# Designing a nanobody against BolA

The target is the cell division protein BolA from Pseudomonadota.

Target sequence: MDVAQVKQEIEMQLVGTQVFPSGEGCNFAVTVVGDVFADLTPVKKQQLVYGCLSQHIADGTIHALTIKAYTPQQWEKINA

Starting nanobody, numbered sequentially along the chain: QVQLVESGGGLVQAGGSLRLSCAASGFTSSIRIIRWYRQAPGKEREWVAAIDLYYGTEYYADSVKGRFTISRDNAKNTVYLQMNSLKPEDTAVYYCNVVSLNRGGTLEDYWGQGTQVTVSA

Backbone model:
């Protein structure tokens, strides 16, 4: 599984998000930006993203995953 | 301290049933997924089943679908693997594996010691 597939699977299931993936093999990090995260706690944002990859996590295809999830407004502040 | 305790293994005749338990304690992070793996002598460890404790989704390897059922008891922080219609090829050491999500958004996993299951013809 590569970073392009991780990006595609998240963006397909969380419509309107933009995903910035990194990593190799079974160890990945993702930053996900989208309005879907509005009014969610940090833990709930992470759960929403990890839910897109649940089968790969469950069967061990993804071994390590770090998730950072932001609304576009939050992402703009980080990049401003 | 994180502790995983498997139990319920034993010797059973083909066609019989066993229920394995995985009791998890000492976790400060959120437990997300509990997996079962097995390893027969001289073979590589193979994934058997998993349950996502947040979404409730159950996952099974094709070799055990319809025969094994994974379930949970949230009050005891325990996951069970009900193994029915057992075959000699199910003979293995069964390992519990717990996946937790830390506050930094990183998934981490932990292994138990294993419990022996032997299915006689």
């Amino acid at each position: 599984m590569d970073v392009a597939q991780v990006k595609q699977e998240i963006e397909m299931q969380l419509v309107g998000t933009q995903v910035f993936p990194s990593g190799e093999g079974c160890n990945f990090a993702v930053t996900v930006v989208g309005d879907v995260f509005a009014d969610l706690t940090p833990v709930k944002k992470q759960q929403l993203v990890y839910g897109c990859l649940s089968q790969h996590i469950a069967d061990g295809t993804i071994h390590a995953l770090t998730i950072k999830a932001y609304t576009p407004q939050q992402w703009e502040k980080i990049n401003a | 301290q994180v502790q995983l305790v498997e139990s319920g293994g034993g010797l059973v005749q083909a066609g019989g049933s066993l229920r394995l338990s995985c009791a998890a304690s000492g976790f400060t992070s959120s437990i997300r997924i509990i997996r079962w793996y097995r390893q027969a002598p001289g073979k590589e460890r193979e994934w058997v089943a998993a349950i996502d404790l947040y979404y409730g989704t159950e996952y099974y390897a094709d070799s055990v679908k319809g025969r094994f059922t994974i379930s949970r008891d949230n009050a005891k922080n325990t996951v069970y693997l009900q193994m029915n219609s057992l075959k000699p090829e199910d003979t293995a050491v069964y390992y519990c594996n717990v996946v937790s999500l830390n506050r930094g958004g990183t998934l981490e996993d932990y292994w138990g010691q294993g419990t022996q299951v032997t299915v006689s013809a």

None of these binders has been made or assayed, so all structures and effects on binding are predictions.

## Trial 1: Y55F, G104D and T106W

Together, Y55F in CDR2 and G104D and T106W in CDR3 are predicted to be deleterious. In the parent, Y55 hydrogen-bonds to the backbone of target Q47, G104 grazes target Q46, T66 and I67, and T106 hydrogen-bonds to target T66. The mutations remove hydroxyl groups at 55 and 106 and put a charge on a flexible glycine site. The variant has no reliable binding pose, and the blame cannot be assigned to any one change.

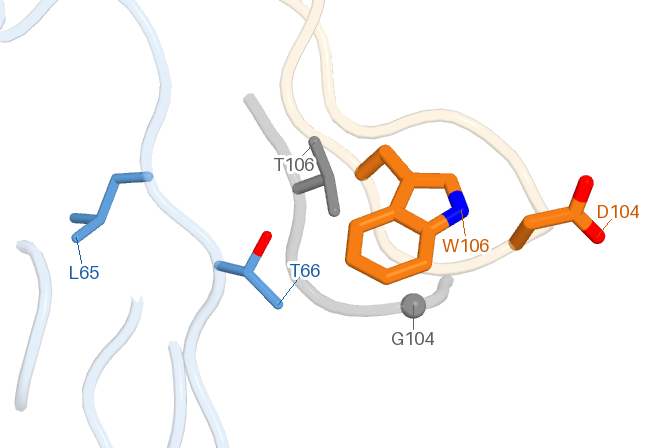
T106W and G104D overlaid on the parent's pose near target L65 and T66, with old side chains gray, new ones orange and target residues blue. These views use one predicted model apiece and draw its polar contacts as dashes; the discussion ignores those that don't recur across predictions.

## Trial 2: Y54V

The CDR2 mutation Y54V is expected to hurt. Binder Y54 packs against target Q47 and hydrogen-bonds to it. Valine is shorter and has no polar group, and its placement on the target is uncertain. In this parent, the tyrosine's contact may help hold the loop in position.

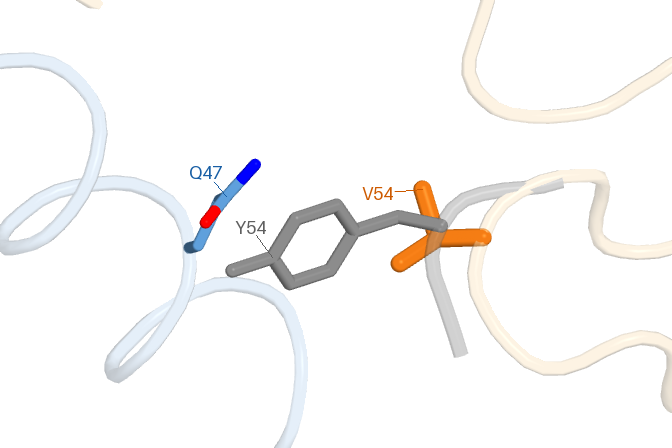
Y54V beside target Q47.

## Trial 3: D52S

For D52S, also in CDR2, the predicted effect is negative. Binder D52 hydrogen-bonds to target Y50, and a carboxylate is a good acceptor for a tyrosine hydroxyl. Serine offers less reach and no charge, which may be why no dependable complex emerges.

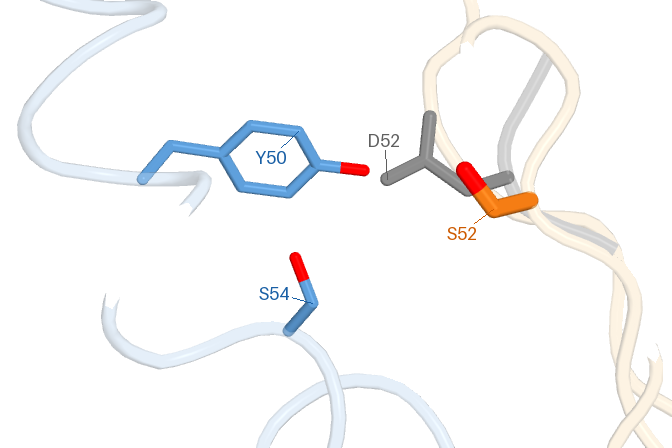
D52S with target Y50 and S54.

## Trial 4: V99W

V99W in CDR3 gives a predicted loss. The valine only brushes target I57, but enlarging it leaves the binding mode unresolved. A rigid indole may need more room than this site provides.

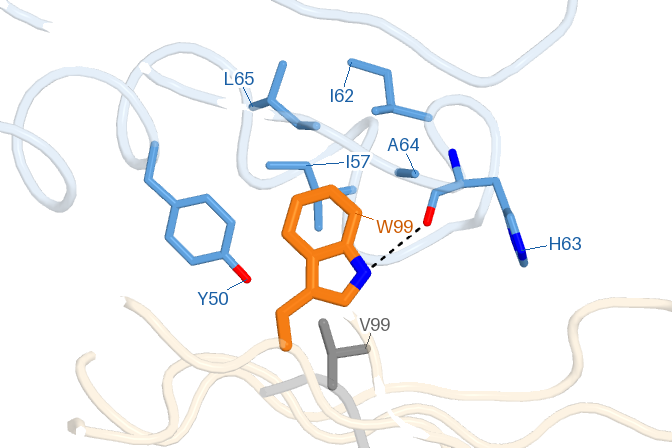
V99W among target Y50, I57 and I62 through L65.

## Trial 5: R32S, A50K and Y54M

Combining R32S in CDR1 with A50K and Y54M in CDR2 is expected to hurt. Binder R32 lies against target Q47 and Y50, binder A50 against target A58, and binder Y54 hydrogen-bonds to target Q47. The variant cannot be placed with confidence. Crowding a long, charged lysine against the target's alanine is one possible cause, but the mutations are not separated.

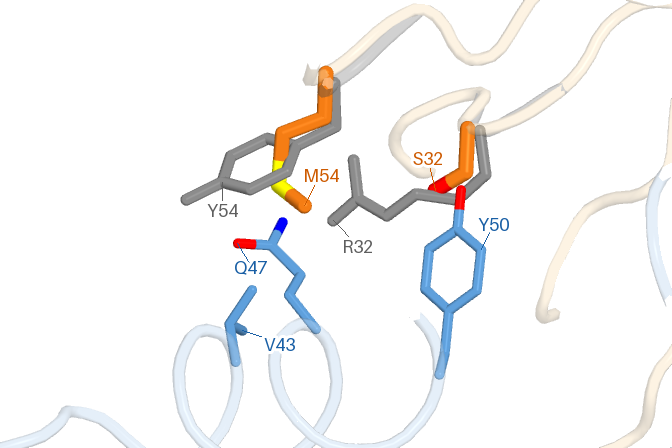
Y54M and R32S overlaid on the parent's pose near target V43, Q47 and Y50.

## Trial 6: Y59R

Y59R in CDR2 is predicted to be deleterious. The tyrosine rests on a helical stretch of the target, touching S54, Q55 and A58. With arginine there is no convincing pose, suggesting that a flexible, charged chain is a poor substitute for the flat ring.

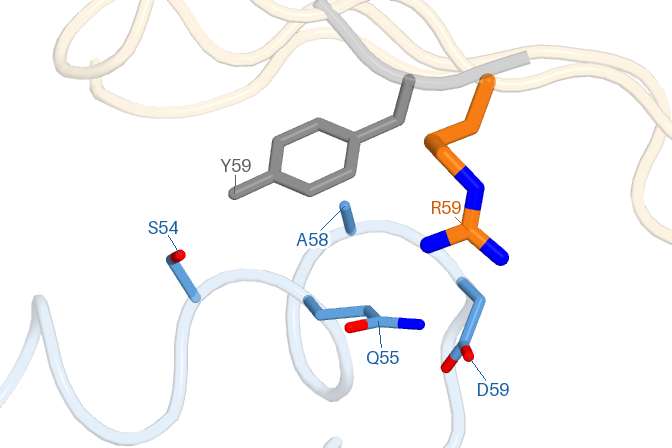
Y59R with target S54, Q55, A58 and D59.

## Trial 7: I33M

I33M in CDR1 is expected to help. Isoleucine packs against target Y50, I57 and A58; methionine keeps I57 and A58 and trades Y50 for S54. Binder R35 also gains packing against target A58. The unbranched, flexible methionine may fit this surface better, enough to offset the lost hydrogen bonds from binder D52 to target Y50 and binder Y54 to target Q47. This variant becomes the parent.

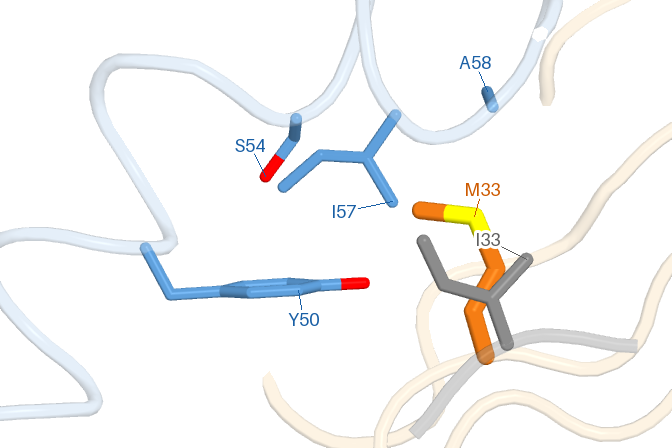
I33M with target Y50, S54, I57 and A58.

## Trial 8: R35Y

R35Y in CDR1 brings a large predicted loss. Binder R35 hydrogen-bonds to the backbone of target I57 and packs against A58. Arginine is well suited to donating hydrogen bonds to backbone carbonyls, and tyrosine probably cannot reproduce its geometry. No trustworthy pose is found.

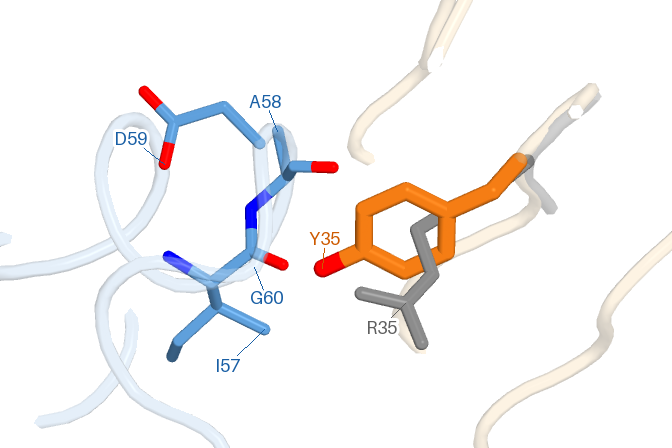
R35Y overlaid on the parent's pose near target I57, A58, D59 and G60.

## Trial 9: R32V, T106I and L107I

The combination of R32V in CDR1 with T106I and L107I in CDR3 is predicted to be beneficial. V32 gives up the arginine's contact with target Q47 but still packs on target Y50, now with a hydrogen bond from its own backbone. I106 loses the threonine's hydrogen bond and only lightly touches target L65 and T66. I107 keeps the backbone pairing with target L65 and the packing on L65 and Y50, but leaves I57.

Elsewhere, binder D52 regains its hydrogen bond to target Y50 and packs against it, while binder Y59 gains a hydrogen bond to target S54. Better seating around the target's tyrosine could explain the gain, though no single mutation can be credited. All three are carried forward.

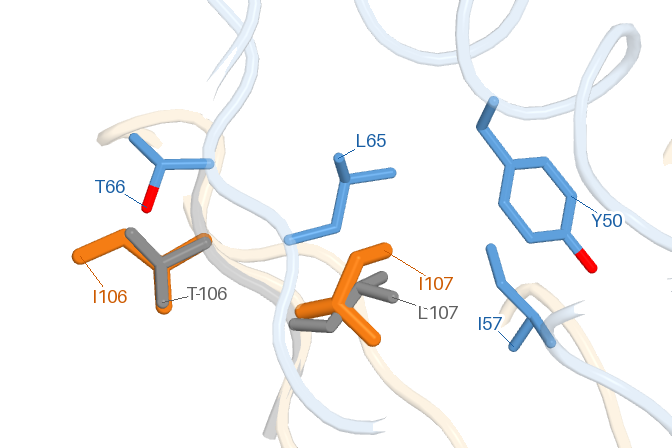
L107I and T106I with target Y50, I57, L65 and T66.

## Trial 10: R35F, Y54K and I107L

The predicted effect of R35F, Y54K and I107L together is strongly negative. Phenylalanine cannot make the hydrogen bond from binder R35 to the target I57 backbone, lysine replaces a ring lying on target Q47, and leucine restores the starting residue beside target L65. The pose becomes uncertain. Trial 8 makes the loss of arginine a likely contributor, although the other changes may matter too.

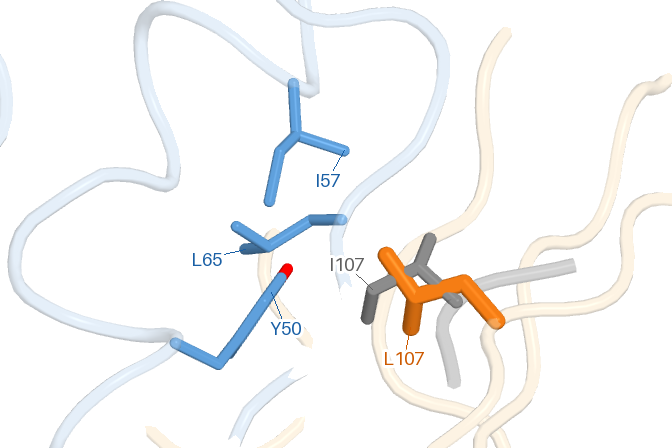
I107L overlaid on the parent's pose near target Y50, I57 and L65.

## Trial 11: L101Y

L101Y in CDR3 is expected to hurt. Leucine packs on target Q46 and Q47, whereas tyrosine packs on Q46 and Y50. Hydrogen bonds disappear between the binder V32 backbone and target Y50, binder Y59 and target S54, and the binder R103 backbone and target Q46. The larger ring appears to nudge the surrounding interface out of alignment.

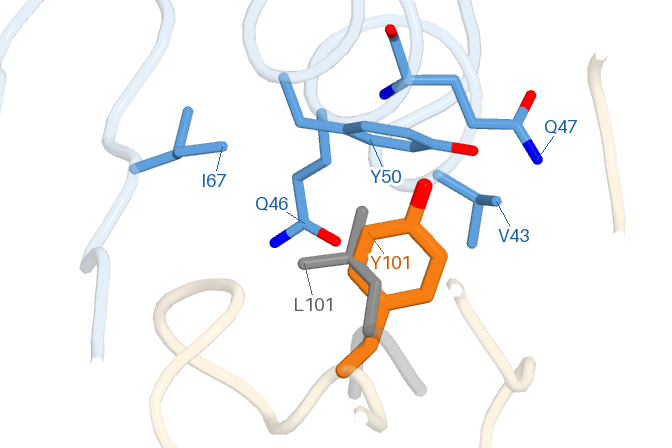
L101Y with target V43, Q46, Q47, Y50 and I67.

## Trial 12: D52N

D52N is predicted to be strongly deleterious. Binder D52 both packs against and hydrogen-bonds to target Y50. Asparagine is almost the same size, yet yields no credible complex. Taken with D52S, this suggests that the carboxylate itself matters. Its role may extend beyond that hydrogen bond, since the design in trial 7 improves without the bond.

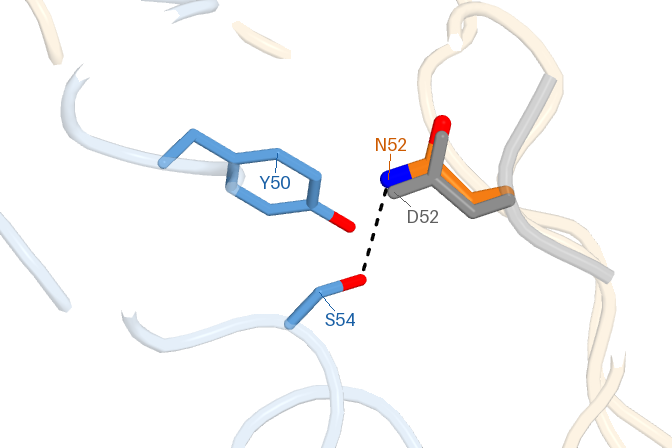
D52N with target Y50 and S54.

## Trial 13: Y59D

Y59D produces a large predicted loss. Binder Y59 hydrogen-bonds to target S54 and packs on Q55 and A58, while the short aspartate loses the bond and scarcely reaches the latter residues. Binder W47, in the framework, also loses its packing on target A58, and a new contact between binder M33 and target Y50 does not compensate. With arginine also disfavored, this site seems to need the tyrosine's broad, uncharged surface.

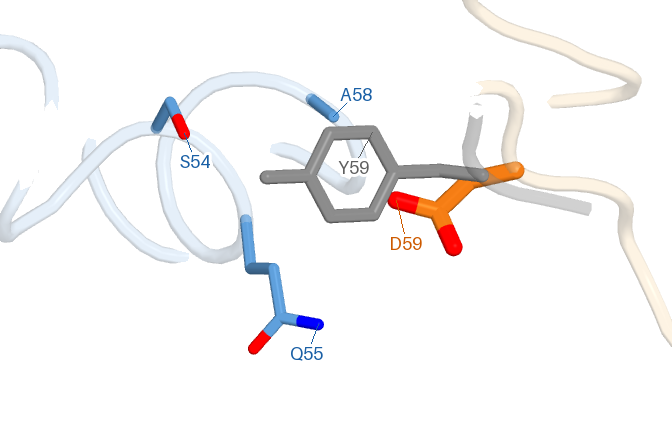
Y59D with target S54, Q55 and A58.

## Trial 14: Y54V

On the current parent, Y54V is expected to help. Binder Y54 now only packs on target Q47, without the hydrogen bond it made in trial 2. Valine keeps that packing and adds target Y50, which binder M33 also contacts again. With no hydrogen bond left to sacrifice, a compact side chain may let the binder close around Y50. The same mutation thus has opposite predicted effects in different backgrounds, and this time it is kept.

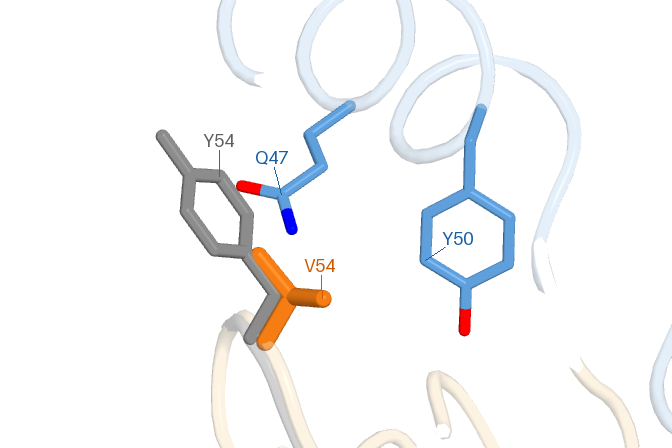
Y54V with target Q47 and Y50.

## Trial 15: I34T

I34T in CDR1 is predicted to be neutral. Neither residue makes a lasting contact with the target. Binder Y59 gains a hydrogen bond to the target Q55 backbone, but with no clear benefit, and the parent is retained.

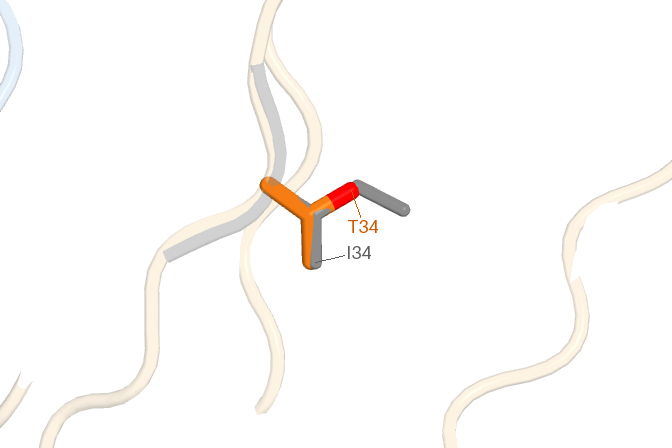
I34T, with no target residue close enough to show.

## Trial 16: E58L

E58L in CDR2 is expected to make little difference. Neither glutamate nor leucine at this binder position steadily touches the target, so the added hydrophobic surface presumably has nothing to pack against. The mutation is not kept.

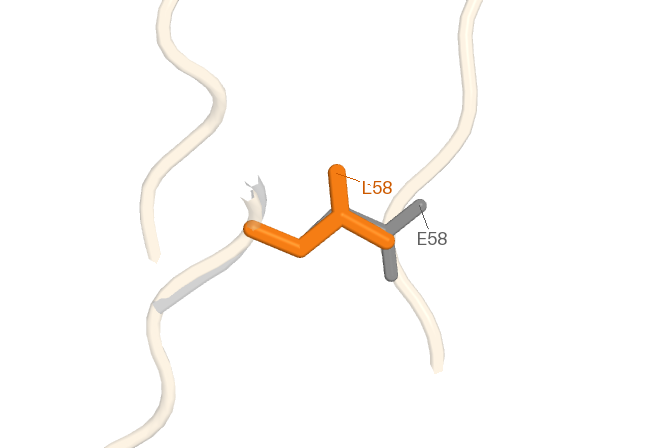
E58L, with no target residue near enough to draw.

## Trial 17: I107W

For I107W in CDR3, the predicted effect is strongly negative. Binder I107 packs on target L65 and pairs with its backbone. Tryptophan spreads across target I57, I62, H63, A64 and L65, but the backbone hydrogen bond is gone. Binder D52 and V54 lose, respectively, their hydrogen bond and packing with target Y50, and binder L101 shifts from target Q47 to Y50. The bulky ring seems to gain its contacts by displacing more valuable ones.

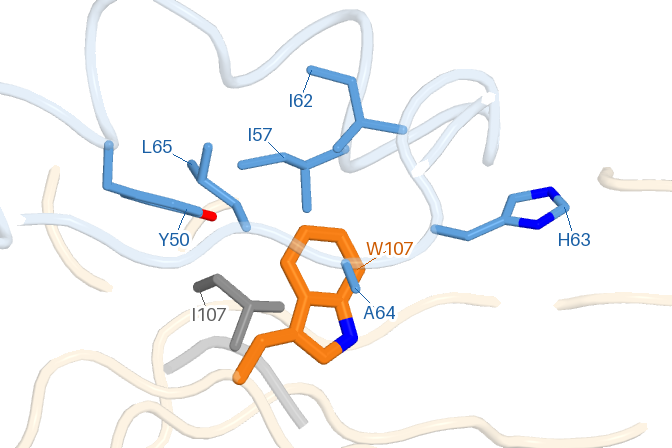
I107W with target Y50, I57 and I62 through L65.

## The final design

The best design comes from trial 14 and carries R32V, I33M, Y54V, T106I and L107I. It is predicted to bind much better than the starting nanobody, with a confidently modelled interface.

Final sequence: QVQLVESGGGLVQAGGSLRLSCAASGFTSSIVMIRWYRQAPGKEREWVAAIDLVYGTEYYADSVKGRFTISRDNAKNTVYLQMNSLKPEDTAVYYCNVVSLNRGGIIEDYWGQGTQVTVSA

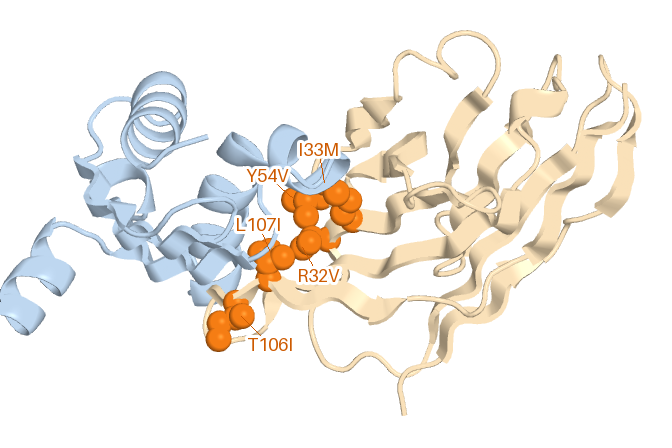
The final complex, with the target pale blue, the binder pale orange and the mutated side chains as orange spheres.

## What BolA wants from a binder

On the target's helical surface, the predictions favor surrounding Y50 with modestly sized hydrophobic side chains, here binder V32, M33 and V54, alongside the carboxylate of D52. Valine at 54 is favored only after the earlier mutations. Around target S54 through D59, they favor the hydrogen-bonding arginine at binder position 35 and tyrosine at 59, with W47 and A50 retained against target A58. Binder L101 and Y55 cover target Q46, Q47 and G51.

Along the target's L65–I67 strand, the favored design pairs backbones through binder G105 and I107, with isoleucine side chains at 106 and 107 packing on the strand.

The predictions argue against large aromatics at binder positions 99, 101 and 107, an aromatic replacement for R35, serine or asparagine at 52, and arginine or aspartate at 59. The changes tried at 34 and 58, which make no steady target contact, offer no predicted gain.